User: The target is a UPF0033 domain-containing protein from Betaproteobacteria: MQKGKAAPHPRPNAVLDIRGVSCPGPIVEAKKLLDAMQPGEVLQLISNCPGAPADVNAWVRTKSLELAAMHESARGEYEFYIRKK

The starting nanobody, numbered sequentially rather than by an antibody scheme, is: DVQLQESGGGLVQAGGSLRLSCAASGSIESLQLIGWWRQAPGKEREFVARIFRGGDIRLADSVKGRFTISIDSAENTLALQMNRLKPEDTAVYYCFAFDLEKYWGQGTQVTVSS

Reply: All structures and effects here are computed predictions, assessed at the binding interface, rather than measurements.

User: What happens on mutating the binder's aspartate 56 to asparagine in CDR2 and lysine 102 to glutamate in CDR3?

Reply: Predicted affinity falls. Asp56 originally hydrogen-bonds to target Asn13, and Lys102 forms a salt bridge with target Asp35, which glutamate could repel. The mutant cannot be placed reliably on the target, so its contacts are unknown. The starting design remains the incumbent, the best so far.

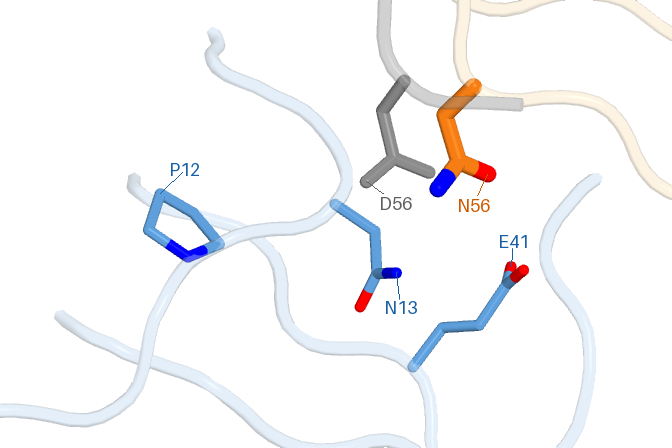
Aspartate 56 to asparagine, with the old side chain gray, the new one orange, and target Pro12, Asn13 and Glu41 blue. Each close-up shows one of several predicted models, with close polar atoms joined by dashes; a bond that most other predictions lack is treated as absent in the text.

User: What about aspartate 56 to tyrosine, with phenylalanine 98 to tyrosine and leucine 100 to phenylalanine in CDR3?

Reply: These are expected to hurt. Phe98 rests against Lys32 and Leu33 on the target's helix, while Leu100 grazes target Glu29 and Lys32. Three larger side chains may crowd the interface, though no dependable structure shows this.

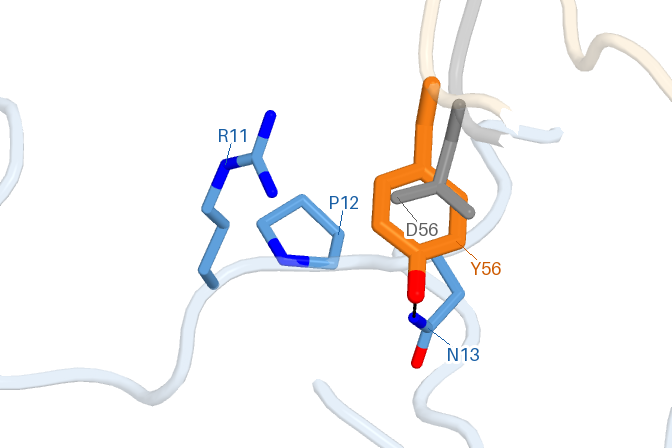
Aspartate 56 to tyrosine beside target Arg11, Pro12 and Asn13.

User: And aspartate 56 to threonine, arginine 58 to asparagine and leucine 100 to tyrosine?

Reply: They are predicted to weaken binding. Arg58, in CDR2, lies against target Gln38 and pairs with target Glu41. The new contacts are uncertain, but short, neutral asparagine cannot supply that salt bridge.

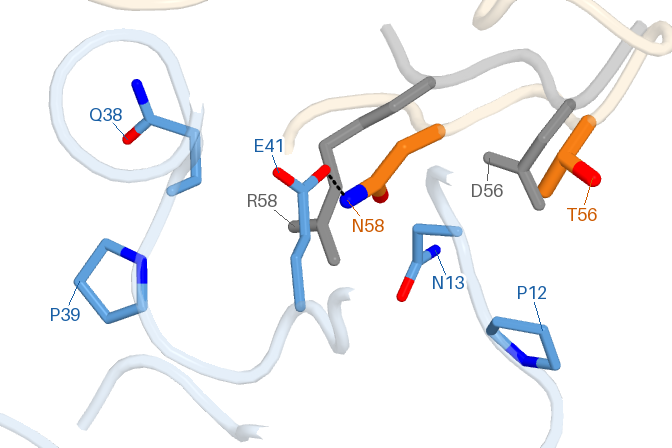
Arginine 58 to asparagine and aspartate 56 to threonine near target Asn13, Gln38 and Glu41.

User: How does arginine 58 to aspartate fare with phenylalanine 98 to histidine?

Reply: The pair is predicted to be damaging, and no clear binding arrangement emerges. Aspartate would put a negative charge near target Glu41, and histidine offers target Leu33 a more polar ring. Either could contribute.

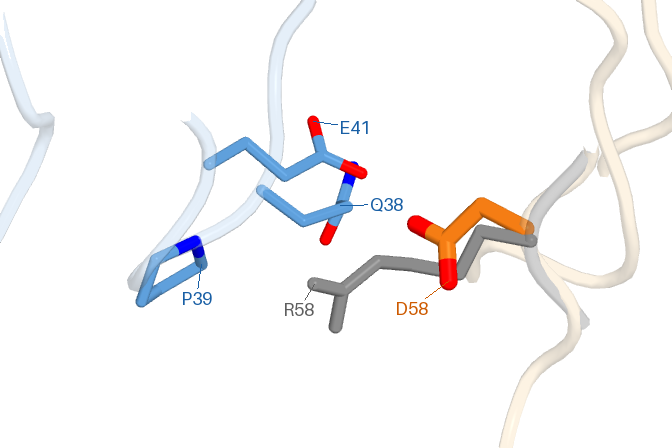
Arginine 58 to aspartate, overlaid on the incumbent's pose, with target Gln38, Pro39 and Glu41.

User: What of arginine 53 to glutamate, arginine 58 to leucine and phenylalanine 98 to tyrosine?

Reply: Predicted affinity falls, with the mutant's placement unresolved. Arg53, in CDR2, has no consistent target partner, so likelier causes are losing Arg58's charge pairing or adding a hydroxyl near the target's helix.

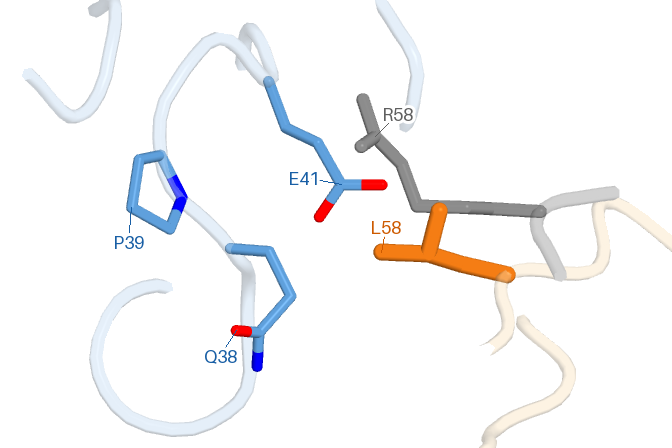
Arginine 58 to leucine beside target Gln38, Pro39 and Glu41.

User: And leucine 33 to phenylalanine in CDR1, with aspartate 56 to isoleucine and phenylalanine 98 to leucine?

Reply: This combination is expected to hurt. Binder Leu33 sits against target Ala36, where a rigid ring may fit poorly, and isoleucine's side chain cannot hydrogen-bond to target Asn13. Without a trustworthy complex, both remain inferences.

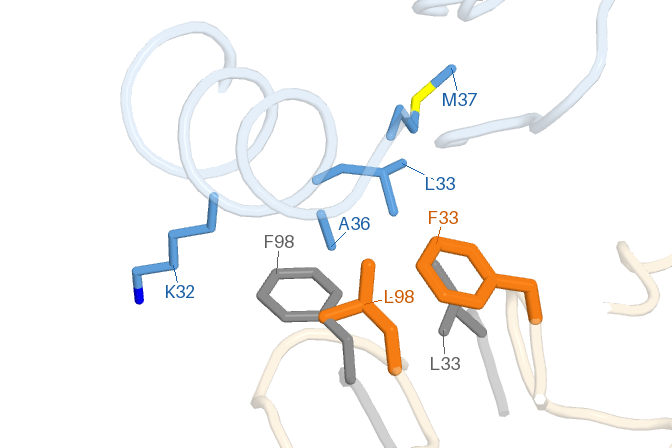
Phenylalanine 98 to leucine and leucine 33 to phenylalanine near target Lys32, Leu33 and Ala36.

User: What follows from phenylalanine 52 to leucine, leucine 100 to glutamine and glutamate 101 to threonine?

Reply: Binding is predicted to weaken. Phe52, in CDR2, spans target Asn13, Ala14, Met37 and Glu41, while Glu101, in CDR3, forms a salt bridge with target Lys32. The new geometry is unclear, but leucine offers less surface and threonine no charge.

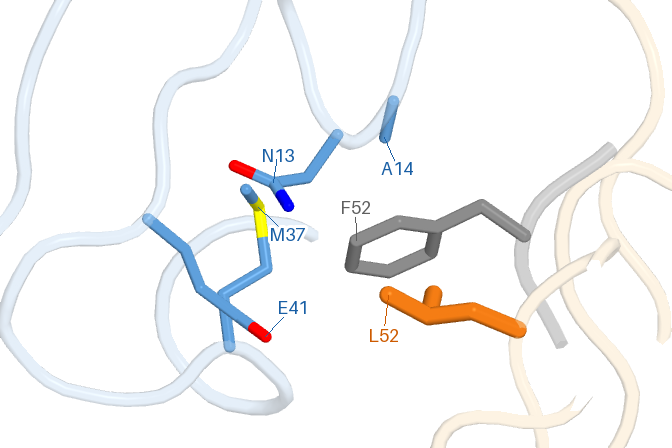
Phenylalanine 52 to leucine among target Asn13, Ala14, Met37 and Glu41.

User: How about glutamine 32 to glycine in CDR1 and arginine 50 to phenylalanine in CDR2?

Reply: They are predicted to be damaging. Gln32 hydrogen-bonds to the backbone of target Val15, and Arg50 gives target Glu41 another positive partner. Losing these polar side chains may matter, although the mutant has no reliable pose to inspect.

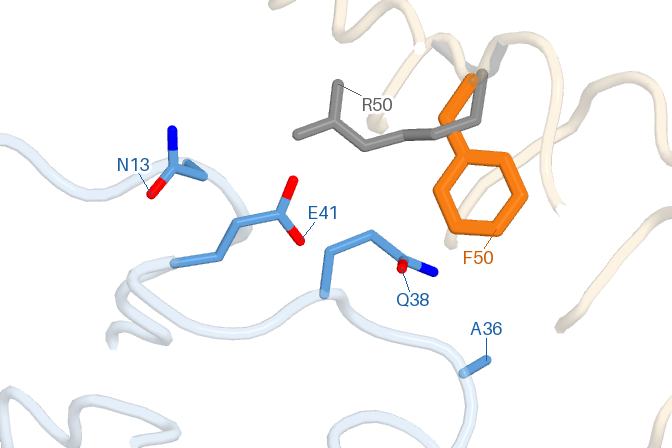
Arginine 50 to phenylalanine, overlaid on the incumbent's pose, with target Asn13, Ala36, Gln38 and Glu41.

User: And glutamine 32 to tyrosine with arginine 53 to serine?

Reply: Predicted affinity falls. A bulky tyrosine might not reproduce glutamine's bond to target Val15, but the docking is too uncertain to say, and serine's effect cannot be separated.

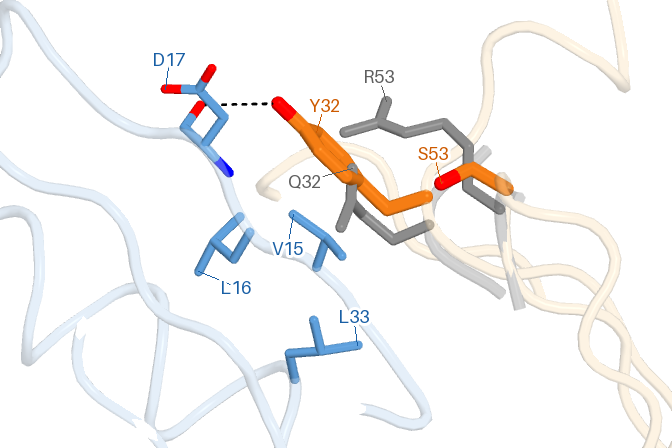
Glutamine 32 to tyrosine and arginine 53 to serine with target Val15, Leu16, Asp17 and Leu33.

User: What about glutamine 32 to valine, arginine 58 to lysine and phenylalanine 98 to glutamine?

Reply: These are expected to hurt, and the resulting contacts are undetermined. Lysine keeps the charge facing target Glu41 but lacks arginine's broad, flat tip, while glutamine may cover target Leu33 less well than a ring.

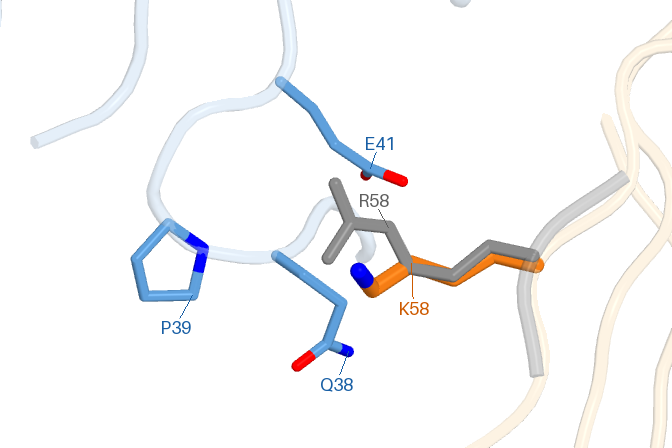
Arginine 58 to lysine beside target Gln38, Pro39 and Glu41.

User: And aspartate 56 to glutamate with phenylalanine 96 to tyrosine?

Reply: Though conservative, the pair is predicted to weaken binding. Glutamate may overreach target Asn13, and tyrosine adds a hydroxyl where CDR3's Phe96 meets target Ala36. No convincing complex settles which matters.

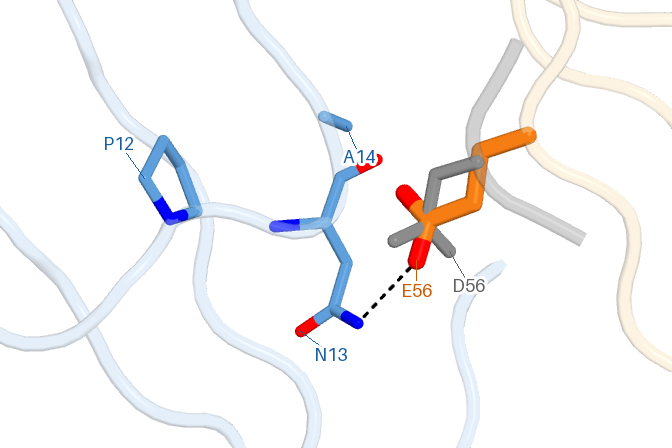
Aspartate 56 to glutamate near target Pro12, Asn13 and Ala14.

User: What do phenylalanine 98 to serine and leucine 100 to isoleucine do?

Reply: They are predicted to be damaging. The mutant's fit is unknown, but little serine probably cannot replace the ring against target Lys32 and Leu33. Binder Leu100 has little contact to lose.

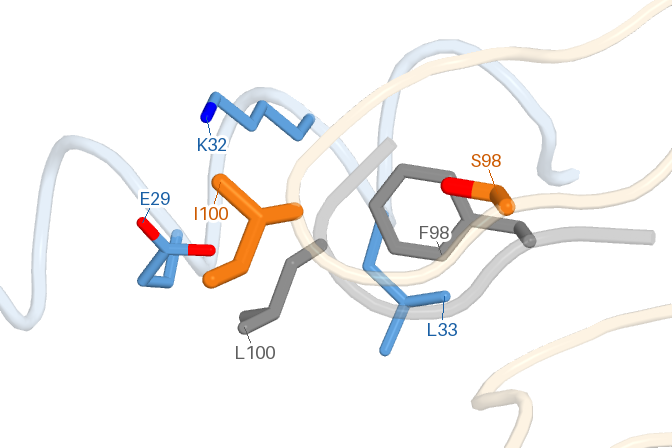
Phenylalanine 98 to serine and leucine 100 to isoleucine beside target Glu29, Lys32 and Leu33.

User: How about phenylalanine 52 to glycine, phenylalanine 98 to isoleucine and glutamate 101 to aspartate?

Reply: Predicted affinity falls, without a well-defined pose. Aspartate preserves the charge facing target Lys32, so suspicion rests more on removing the rings that cover target Met37 and Leu33.

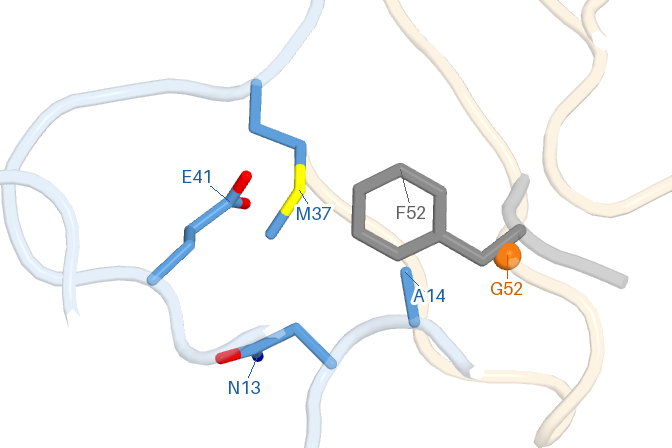
Phenylalanine 52 to glycine among target Asn13, Ala14, Met37 and Glu41.

User: And leucine 33 to glycine, aspartate 56 to histidine and arginine 58 to tyrosine?

Reply: This set is expected to hurt. Glycine leaves no side chain for target Ala36, and rings replace the charged partners of target Asn13 and Glu41. Those are plausible costs, though the mutant's orientation is uncertain.

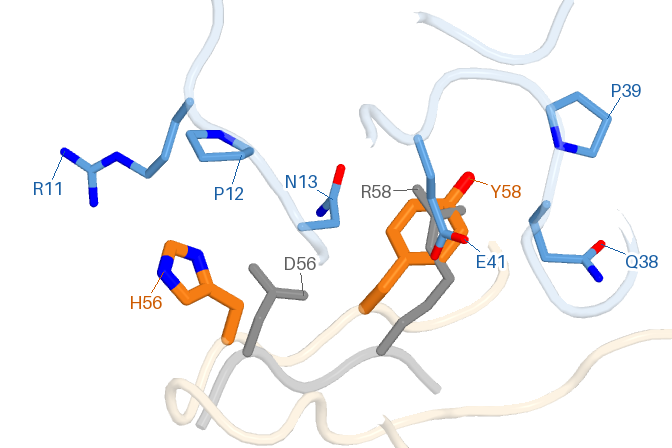
Arginine 58 to tyrosine and aspartate 56 to histidine near target Asn13, Gln38 and Glu41.

User: What about leucine 33 to methionine and leucine 100 to glycine?

Reply: Predicted affinity rises sharply, and this mutant becomes the incumbent. Met33 rests on target Ala36 as leucine does, and Gly100 still only brushes target Glu29 and Lys32, so the contacts do not explain the gain. Flexible methionine may settle more easily, or glycine may relax CDR3, but neither mutation is tested alone.

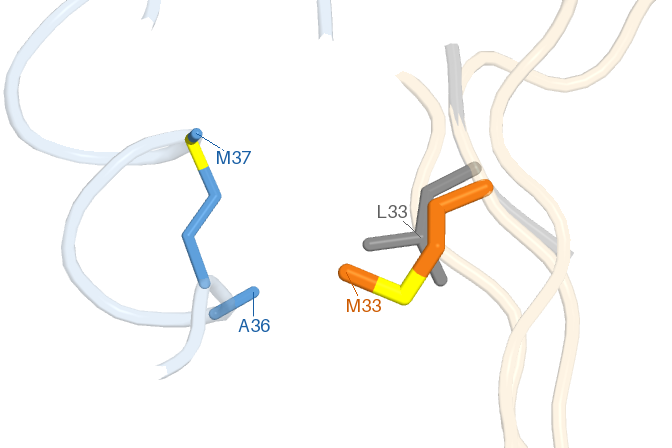
Leucine 33 to methionine beside target Ala36 and Met37.

User: On that incumbent, what about glutamine 32 to isoleucine, aspartate 99 to leucine and glutamate 101 to aspartate?

Reply: They are predicted to strengthen binding, and all three carry forward into a new incumbent. Gln32 by now only skims target Leu16 and Leu33, whereas Ile32 makes hydrophobic contact with target Leu33. Asp101 keeps the salt bridge to target Lys32 and also nestles against it. Neither residue at binder position 99 has a steady partner.

Elsewhere, target Glu29 gains packing from Phe98 and a hydrogen bond from Gly100's backbone. This suggests that CDR3 fits the helix more closely, though no single mutation can take the credit.

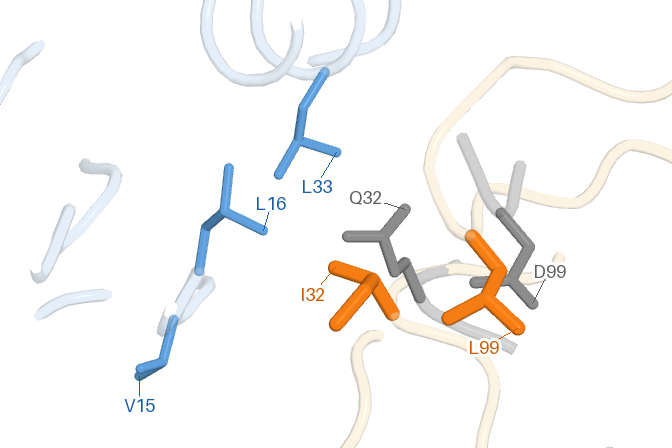
Glutamine 32 to isoleucine and aspartate 99 to leucine with target Val15, Leu16 and Leu33.

User: What happens with isoleucine 32 to valine, arginine 58 to serine and phenylalanine 96 to valine?

Reply: Predicted affinity falls steeply, so the incumbent stays. Val32 still meets target Leu33, but Val96 loses steady contact with target Ala36. The incumbent's Arg58 lies along target Gln38, pairs with Glu41 and hydrogen-bonds to Pro39's backbone, whereas Ser58 scarcely reaches that patch.

Binder Trp37, Arg50 and Phe52 gain contacts with target Ala36, but Phe52 leaves target Glu41 and Gly100 loses its bond to target Glu29. The rearrangement apparently cannot compensate for the smaller side chains.

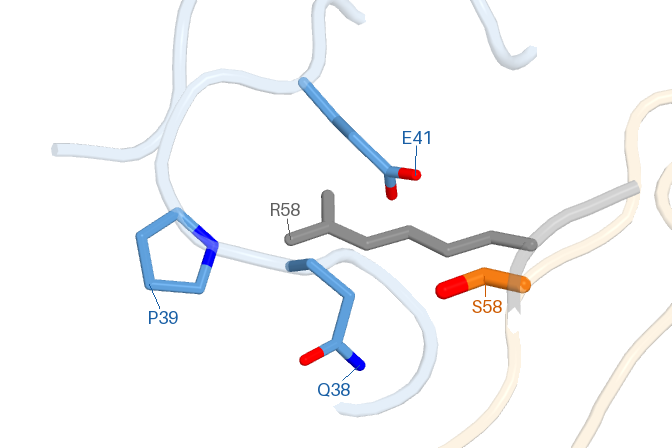
Arginine 58 to serine beside target Gln38, Pro39 and Glu41.

User: And phenylalanine 52 to leucine, arginine 58 to leucine and phenylalanine 96 to leucine?

Reply: These are expected to hurt greatly, and no credible pose emerges. Leucine cannot make Arg58's polar bonds and may not match the rings' reach toward target Met37 and Ala36, suggesting that hydrophobicity alone is insufficient.

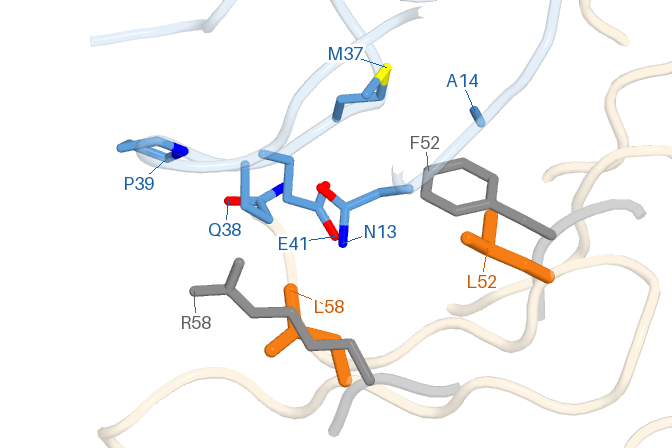
Phenylalanine 52 to leucine and arginine 58 to leucine near target Asn13, Met37, Gln38 and Glu41.

User: What of arginine 50 to tyrosine, phenylalanine 52 to leucine and aspartate 56 to glutamate?

Reply: They are predicted to be severely damaging. Tyrosine removes a charged partner of target Glu41, and leucine shrinks the neighboring packing surface. The incumbent's Asp56 pairs with target Arg11 as well as bonding to Asn13, a geometry that longer glutamate may disturb. The mutant's own contacts cannot be established.

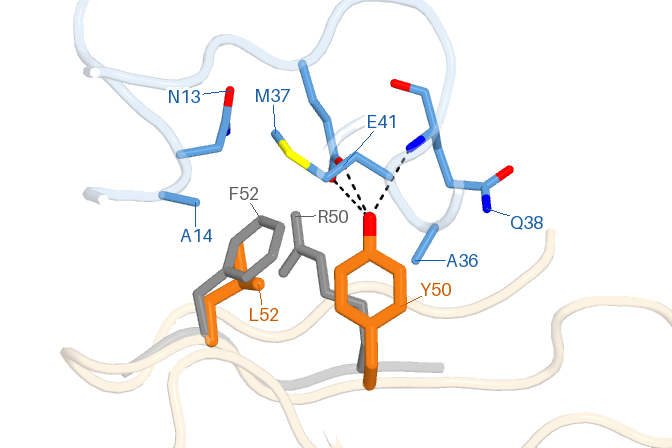
Phenylalanine 52 to leucine and arginine 50 to tyrosine near target Asn13, Ala36, Met37 and Glu41.

User: Which design is best overall?

Reply: The incumbent, whose predicted binding is far stronger than the start's. It carries glutamine 32 to isoleucine, leucine 33 to methionine, aspartate 99 to leucine, leucine 100 to glycine and glutamate 101 to aspartate.

Its sequence is: DVQLQESGGGLVQAGGSLRLSCAASGSIESLIMIGWWRQAPGKEREFVARIFRGGDIRLADSVKGRFTISIDSAENTLALQMNRLKPEDTAVYYCFAFLGDKYWGQGTQVTVSS

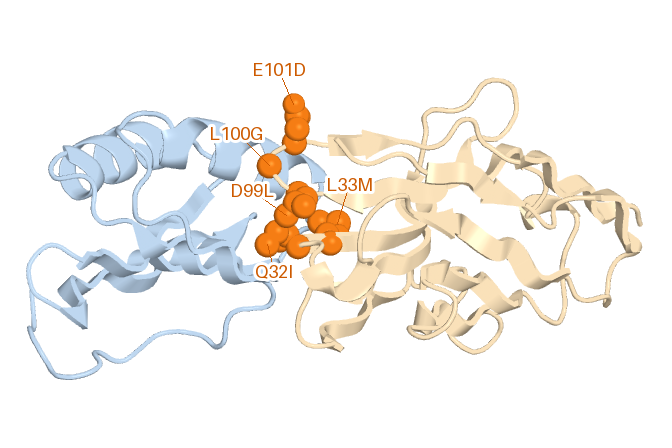
The whole final complex, with the target pale blue, the binder pale orange, and side chains that differ from the start as orange spheres.

User: What does this target want from a binder?

Reply: The predictions favor hydrophobic packing bordered by matched charges. In CDR2, that means Arg50 and Arg58 around target Glu41, aromatic Phe52 over target Ala14 and Met37, and short, acidic Asp56 beside target Arg11 and Asn13. Framework Phe47 adds contact with target Gln38.

Along the target's helix, they favor nonpolar Ile32 and Phe98 against its Leu33, Met33 and Phe96 against its Ala36, and Asp101 and Lys102 opposite its Lys32 and Asp35, respectively. Binder position 100 appears to need no side chain, since glycine's backbone reaches target Glu29.

They disfavor combinations that remove or reverse those charges, shrink the contacting phenylalanines or make them more polar, or replace Asp56. Because every mutant changes several residues, each single-position preference remains an inference.